The target is a histidine kinase from Deinococcus, possibly a single domain of it.

Target sequence: MSAAPFHLLLVEDELADALLFQDMLAEQDQDITVHHVQNGQEALDFLTRPDQTSRPHLIVLDLNMPIMNGHEFLERVKAIPEVRSIPVLVLSTSEHPSDIHRAYDQQVSGYVVKPGNYQEYMHVLETIRAYWRGLVRLPSLEEVIRGRVGS

Starting nanobody binder, numbered sequentially along the chain: QWQLVESGGGLVQAGGSLRLSCTASGFIFSMLIMGWYRQTAGNEREWVALISDDYITFYADSVKGRFTISRDNAKNTVYLQMNSLKPEDTAVYYCTAIEYSETEPGKSQYWGQGTPVTVSS

Predicted starting complex, target first:
């Protein structure tokens, strides 16, 4: 596969889970850059900065967070044309049907229940990497900027 | 039977340095996420620093650039080097160990007894 950088925004308030996420992905693919924020407001601040090199290819989102929860974040980010096309993958401990339904109504690209143990977590992250990094085609930052300017 | 034993706390003047240590027993230390939290009276424990088994580090913004977390897996010990200490750093500092089960659901977080740090002006 290409050595091109892949930028992931991790929105996760549990620091141990965030650290584990970064460890497991770094073991699998050194060209993945993870930027971690602890709540939806920090995620919005990151996404709306003028720094063009910080636009992620994928957002991994926990729903239950202080300050701005995941559903509030989804509402806000999907209303911003410059960033609403970035796929959002929910990675949450909630299996509640209303959380799942609401997330898909808010146009998430998937909903993954956080696994309960190390082995399952590693398998989930490998699957996320294989699909989003290795399989799907995503717009480049340059292509997104060019399309926006040209419209 | 696990144990987390902190040491190195005490009284220090502003601008000074302290090095905290935490020795873990009853764990497979090389597989732990280790770290430090702190607590002032009447407040919840606040994150200070974490270090993974692969030496990836997280720091709270309030300590970044002043504090350094490190680990010595041969001694089952994590360290917090605290430089340029401020009165605002006064707290009880708690060692924490975080262990993900290989086969059972959930993670476990373990805490030491705490070591007091007082930074006087």
């Amino acid at each position: 596969m290409s050595a091109a950088p892949f930028h992931l925004l991790l929105v996760e308030d549990e620091l141990a889970d965030a650290l584990l996420f970064q460890d497991m992905l770094a073991e699998q693919d050194q060209d993945i850059t993870v930027h971690h924020v602890q709540n939806g407001q920090e995620a919005l601040d990151f996404l709306t900065r003028p720094d063009q090199t910080s636009r992620p290819h994928l957002i991994v989102l926990d729903l239950n967070m202080p300050i701005m929860n995941g559903h509030e974040f989804l509402e806000r980010v999907k209303a911003i044309p410059e960033v609403r096309s970035i796929p959002v993958l929910v990675l949450s401990t909630s299996e509640h049907p209303s959380d799942i339904h609401r997330a898909y109504d808010q146009q998430v690209s998937g909903y993954v229940v956080k696994p309960g143990n190390y082995q399952e977590y590693m398998h989930v992250l490998e699957t996320i990497r294989a699909y989003w990094r290795g399989l799907v085609r995503l717009p480049s930052l340059e292509e997104v900027i060019r399309g926006r300017v040209g419209s | 039977q696990w144990q987390l034993v902190e040491s190195g706390g005490g009284l220090v003047q502003a601008g000074g340095s302290l090095r905290l240590s935490c020795t873990a027993s009853g764990f497979i230390f090389s597989m732990l996420i280790m770290g430090w939290y702190r607590q002032t009276a009447g407040n919840e424990r606040e994150w200070v620093a974490l270090i993974s088994d692969d030496y990836i580090t997280f720091y709270a913004d309030s300590v970044k650039g002043r504090f350094t977390i490190s680990r010595d897996n041969a001694k089952n010990t994590v360290y917090l080097q605290m430089n340029s200490l401020k009165p605002e750093d006064t707290a009880v500092y708690y060692c924490t160990a975080i262990e993900y089960s290989e086969t059972e659901p959930g993670k476990s977080q373990y805490w030491g007894q705490g070591t007091p740090v007082t930074v006087s002006s």

Every structure here is computed, so each effect on binding is a prediction rather than a measurement.

Say we engineer P105G into the binder. Is the prediction a gain, a loss, or no real change in binding?

Result: A large loss. In the starting design, our first reference, P105 in CDR3 rests against target G116. With glycine there, the candidate cannot be placed reliably on the target, perhaps because the loop becomes too flexible.

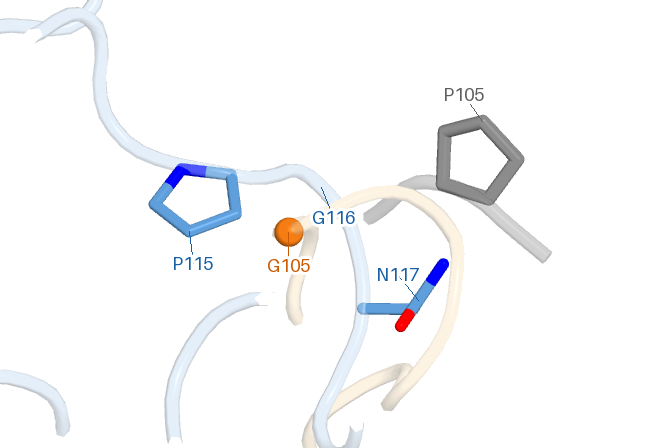
Binder mutation P105G laid onto the reference pose, with the old side chain gray, the new one orange, and target P115, G116 and N117 blue. These views use one predicted model apiece and draw its polar contacts as dashes; the text goes by what most predictions agree on, which may be fewer bonds.

If D53L were adopted, would it be worth keeping for binding purposes?

Result: Yes, predicted binding improves greatly. D53 in CDR2 holds a negative charge close to target D23, which is also negative. Leucine removes that charge, and the binder backbone at positions 53 and 54 now hydrogen bonds to D23, although binder P105 eases away from target G116. Relief of repulsion probably lets CDR2 settle against the helix. This candidate becomes the reference.

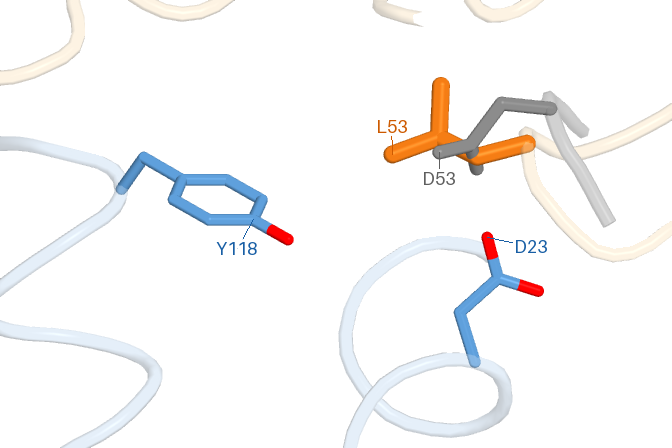
Binder mutation D53L, with target D23 and Y118.

Relative to the reference, is the L50Q candidate a tighter or a looser binder?

Result: Much looser, by prediction. L50 in CDR2 nestles against target L15 and L19, whereas the glutamine candidate finds no dependable binding position. A polar amide is probably a poor partner for these leucines, which cannot replace the hydrogen bonds it makes with water.

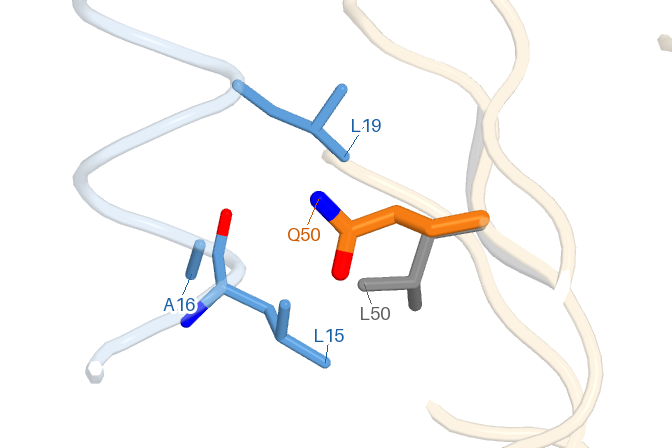
Binder mutation L50Q laid onto the reference pose, with target L15, A16 and L19.

Does L50K make this nanobody a better binder?

Result: No, it is predicted to be a far worse one. Giving up the leucine that meets target L15 and L19 again leaves the complex uncertain. Lysine has a long hydrocarbon stem, but its charged tip is likely costly to bury against this hydrophobic patch.

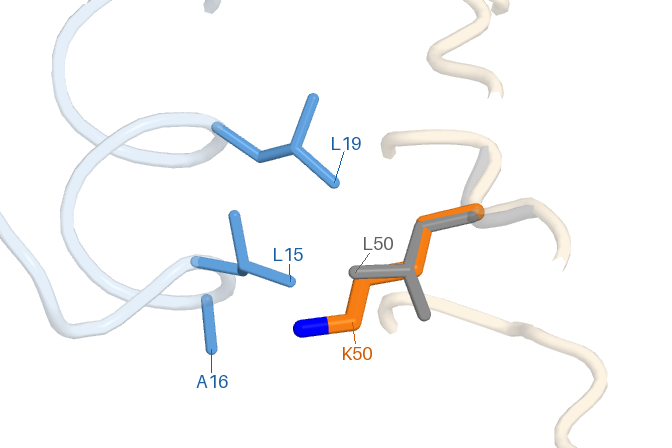
Binder mutation L50K laid onto the reference pose, with target L15, A16 and L19.

Does S52E hurt or help binding to the target?

Result: It hurts modelled binding badly. S52 in CDR2 lies against target L19 and hydrogen bonds to target D23. No convincing arrangement emerges with glutamate, which plausibly crowds the site while bringing a negative charge back beside D23.

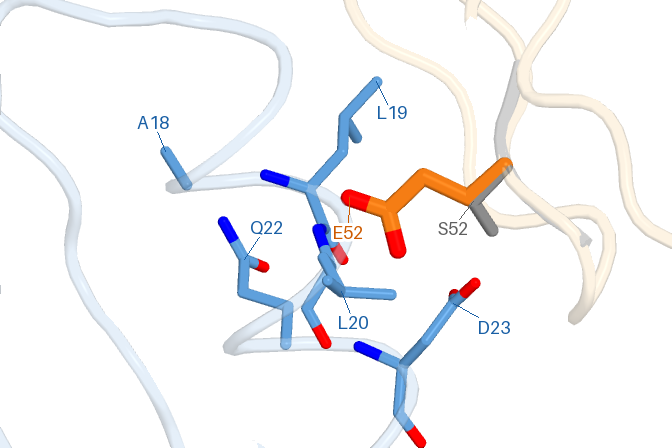
Binder mutation S52E laid onto the reference pose, with target residues including L19, Q22 and D23.

Say we introduce F58L. Gain, loss, or no real change in binding?

Result: A predicted gain. F58 in CDR2 touches target L15, A18, L19, Q22 and H36. Leucine keeps only L15 and L19, while elsewhere binder K107 comes to rest against target E14. The narrower footprint does not itself explain the gain, though an aliphatic side chain may fit the target leucines more comfortably than a rigid ring. F58L joins D53L in the reference.

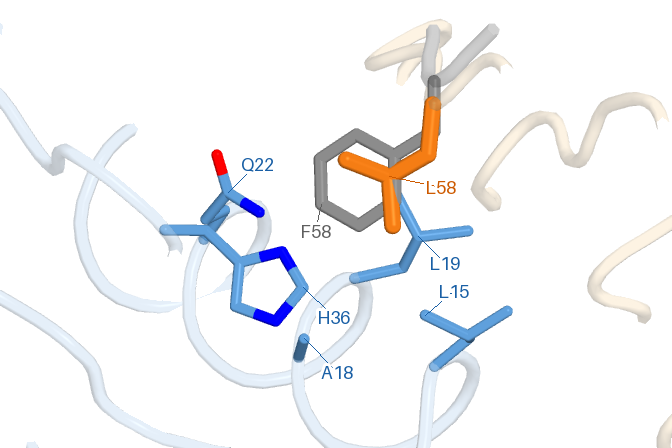
Binder mutation F58L, with target L15, A18, L19, Q22 and H36.

If K107H were adopted, would it be worth keeping?

Result: No, predicted binding declines. K107 in CDR3 forms salt bridges with target E14 and D17. Histidine, shorter and mostly uncharged at neutral pH, only grazes them and target A16. Binder S101 also loses its backbone hydrogen bond to target Y118, and binder E102 loses some contact with target Q119, suggesting that the salt bridges help seat the whole loop.

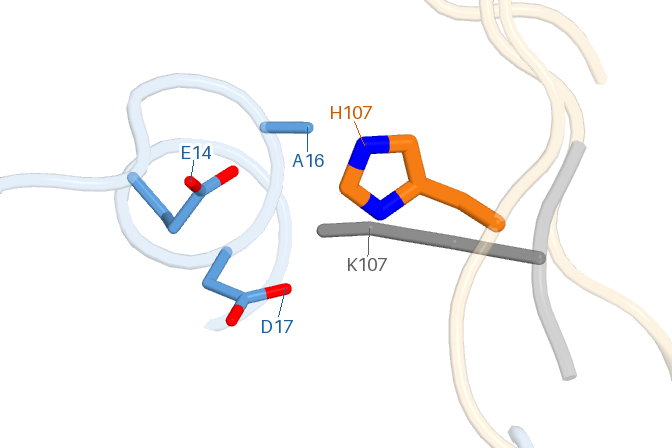
Binder mutation K107H, with target E14, A16 and D17.

Compared with the reference, does the D54G candidate bind more tightly or more loosely?

Result: More tightly, as computed. D54 in CDR2 presses against target D23, with its charge near both that residue and target E27. Glycine sheds the charge and keeps the backbone hydrogen bond to D23. Reduced repulsion seems to outweigh the packing lost here and between binder K107 and target E14. The reference now carries D53L, D54G and F58L.

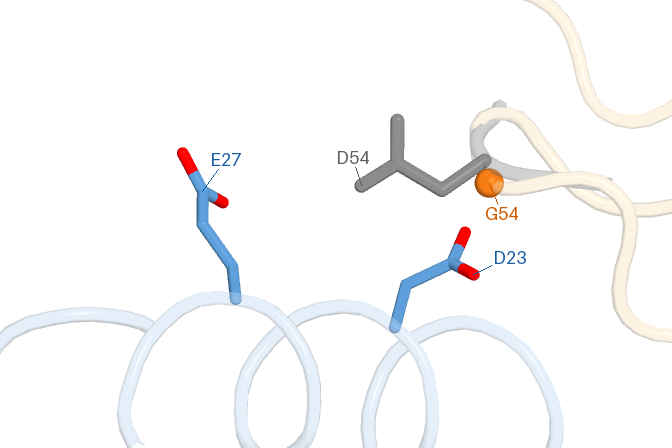
Binder mutation D54G, with target D23 and E27.

Does Y55G make for a better binder?

Result: No, predicted binding is about the same. Y55 in CDR2 hardly reaches target D23, and the same is true of glycine. Binder Y100 adds packing against target D17, without evident benefit. The ring at position 55 appears to contribute little, and the reference stays as it is.

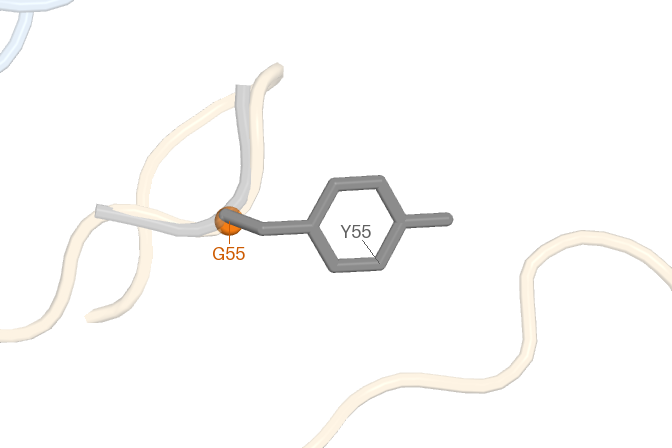
Binder mutation Y55G, with no target residue close enough to be drawn.

Would you say Y55K hurts or helps binding?

Result: Neither, according to the prediction. Like tyrosine, lysine only skims target D23 and forms no salt bridge. A positive charge near an acidic surface presumably needs the right placement to be useful. The reference keeps Y55.

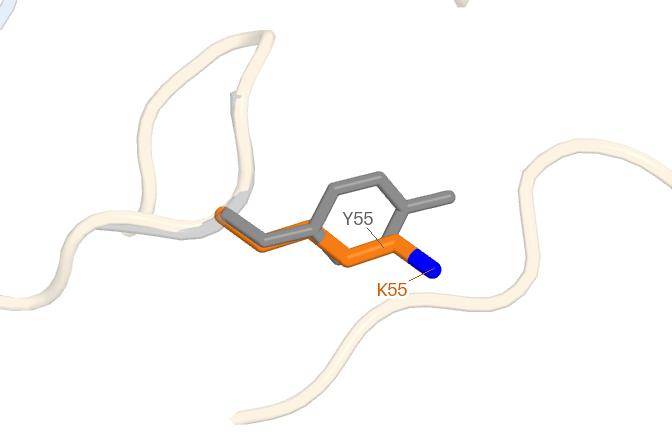
Binder mutation Y55K, with no target residue near enough to be shown.

Suppose we build P105N into the binder. Gain, loss, or no real change?

Result: No real change in expected binding. In the current reference, P105 only brushes target G116 and N117. Asparagine sits more closely against G116, but is not carried forward. Proline is thus dispensable in this design. The earlier loss with P105G may reflect glycine's flexibility, the different reference, or both.

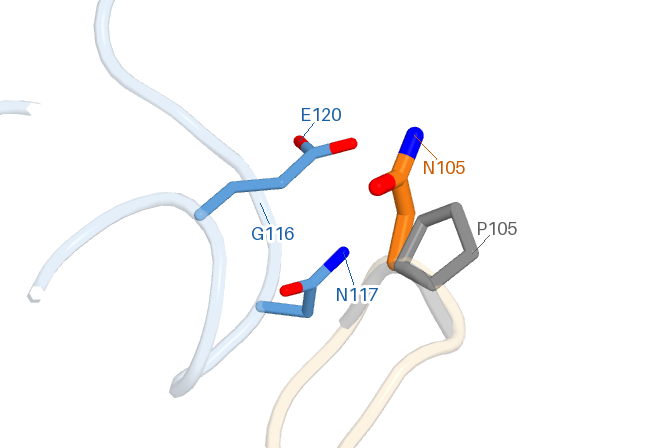
Binder mutation P105N, with target G116, N117 and E120.

Would E102Y be worth keeping for the sake of binding?

Result: Not especially; computed binding barely changes. E102 in CDR3 meets target Q119 through packing, a side-chain hydrogen bond and a hydrogen bond between backbones. Tyrosine gives up the side-chain bond, keeps the rest and also leans on target Y118. The trade appears roughly even, and E102 stays.

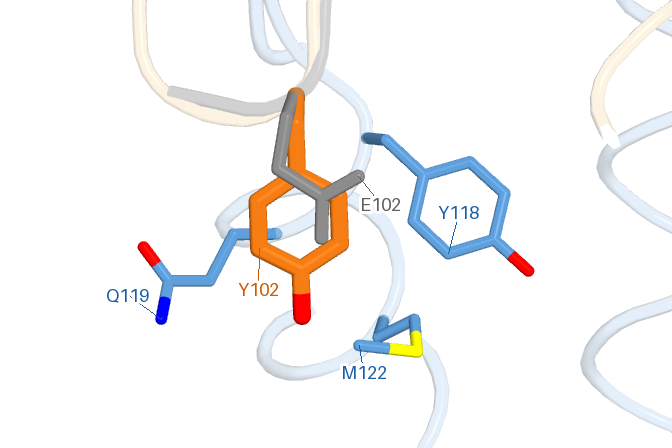
Binder mutation E102Y, with target Y118, Q119 and M122.

Relative to the reference, is the S52N candidate a tighter or a looser binder?

Result: Far looser in the model. Asparagine touches target L19 and D23 and hydrogen bonds to the L19 backbone, but serine's bond to D23 is gone. So are the bonds from the binder's L53 backbone to target D23 and from binder Y100 to the target's A16 backbone. Since neutral asparagine and charged glutamate both fare badly, size probably matters at this position.

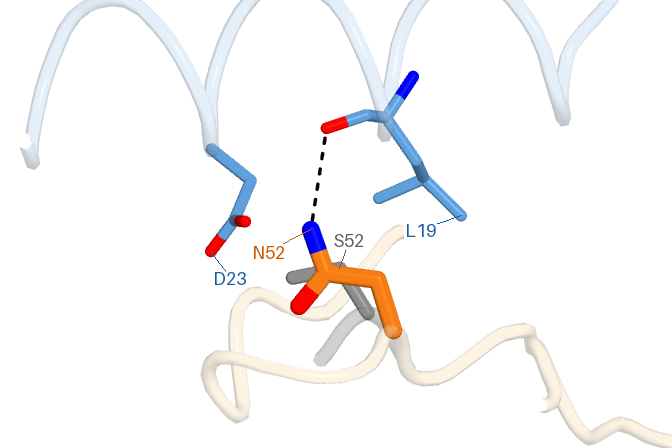
Binder mutation S52N, with target L19 and D23.

Does G54L make the nanobody a better binder?

Result: No, its predicted affinity is essentially unchanged. Leucine preserves glycine's backbone hydrogen bond to target D23 and adds contact with that residue and target E27. This suggests that D54G helps by removing a charge, with no special need for glycine's small size or flexibility. The reference retains G54.

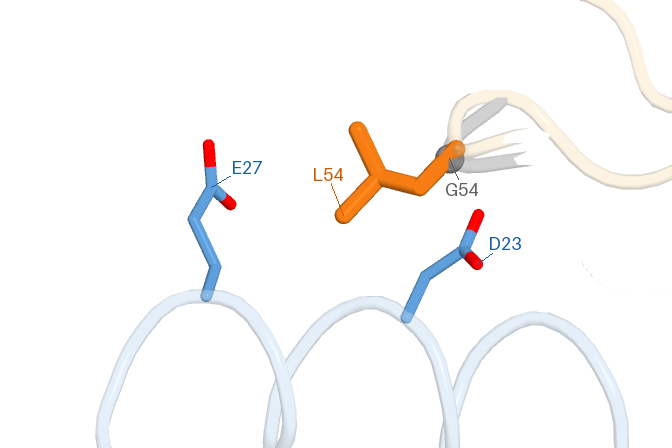
Binder mutation G54L, with target D23 and E27.

Does L53I hurt or help binding to the target?

Result: Neither; modelled binding stays about level. Leucine and isoleucine both hydrogen bond to target D23 through the backbone, and neither carries aspartate's charge. Where the side chain branches seems unimportant, and L53 remains.

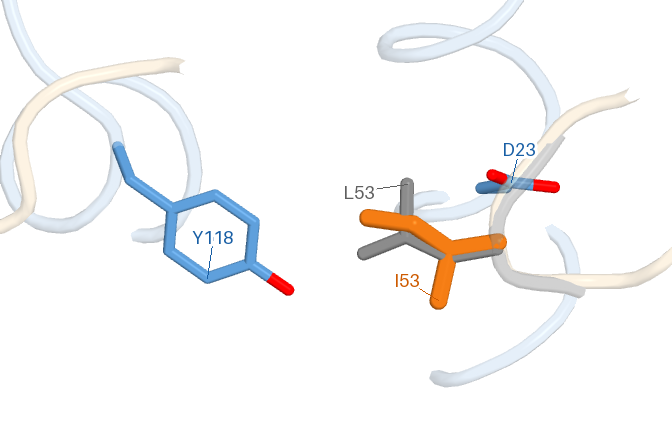
Binder mutation L53I, with target D23 and Y118.

The best design overall combines D53L, D54G and F58L, and is predicted to bind far better than the start.

Its sequence: QWQLVESGGGLVQAGGSLRLSCTASGFIFSMLIMGWYRQTAGNEREWVALISLGYITLYADSVKGRFTISRDNAKNTVYLQMNSLKPEDTAVYYCTAIEYSETEPGKSQYWGQGTPVTVSS

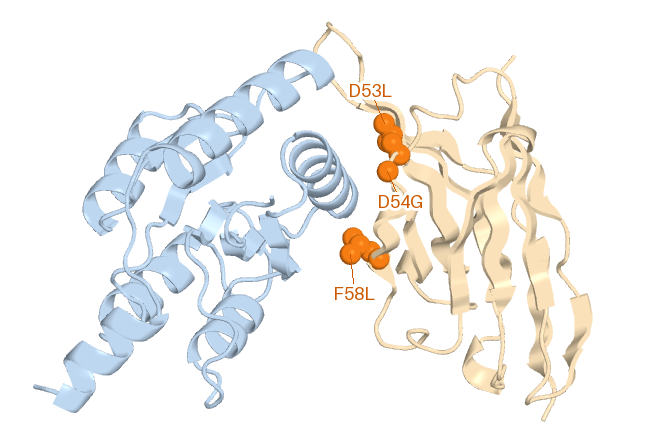
The whole final complex, with the target pale blue, the binder pale orange, and the changes D53L, D54G and F58L as orange spheres.

The predictions favor a hydrophobic face against the target's helical L15, A16 and L19, supplied by binder I33, W47, L50, I56, L58 and I98. Position 50 does much better with leucine than with polar glutamine or charged lysine. Position 58 prefers leucine to phenylalanine, even though the ring touches more of the target.

Around target D23 and E27, they favor a small hydrogen-bonding serine at binder position 52 and uncharged residues at 53 and 54, whose backbones bond to D23. Leucine or isoleucine serves at 53, and glycine or leucine at 54.

In CDR3, the favored design has a long, positive lysine at 107 to pair with target E14 and D17, and Y100 to hydrogen bond with target A16 and D17. The backbones of binder S101, E102, T103 and G106 bond along the target stretch from G116 to Q119. Binder positions 55 and 102 tolerate the mutations tried, but gain nothing from them.

The predictions argue against acidic side chains at binder positions 52 to 54, added bulk at 52, polarity at 50, loss of the salt bridges at 107 and, at least in the starting design, glycine at 105.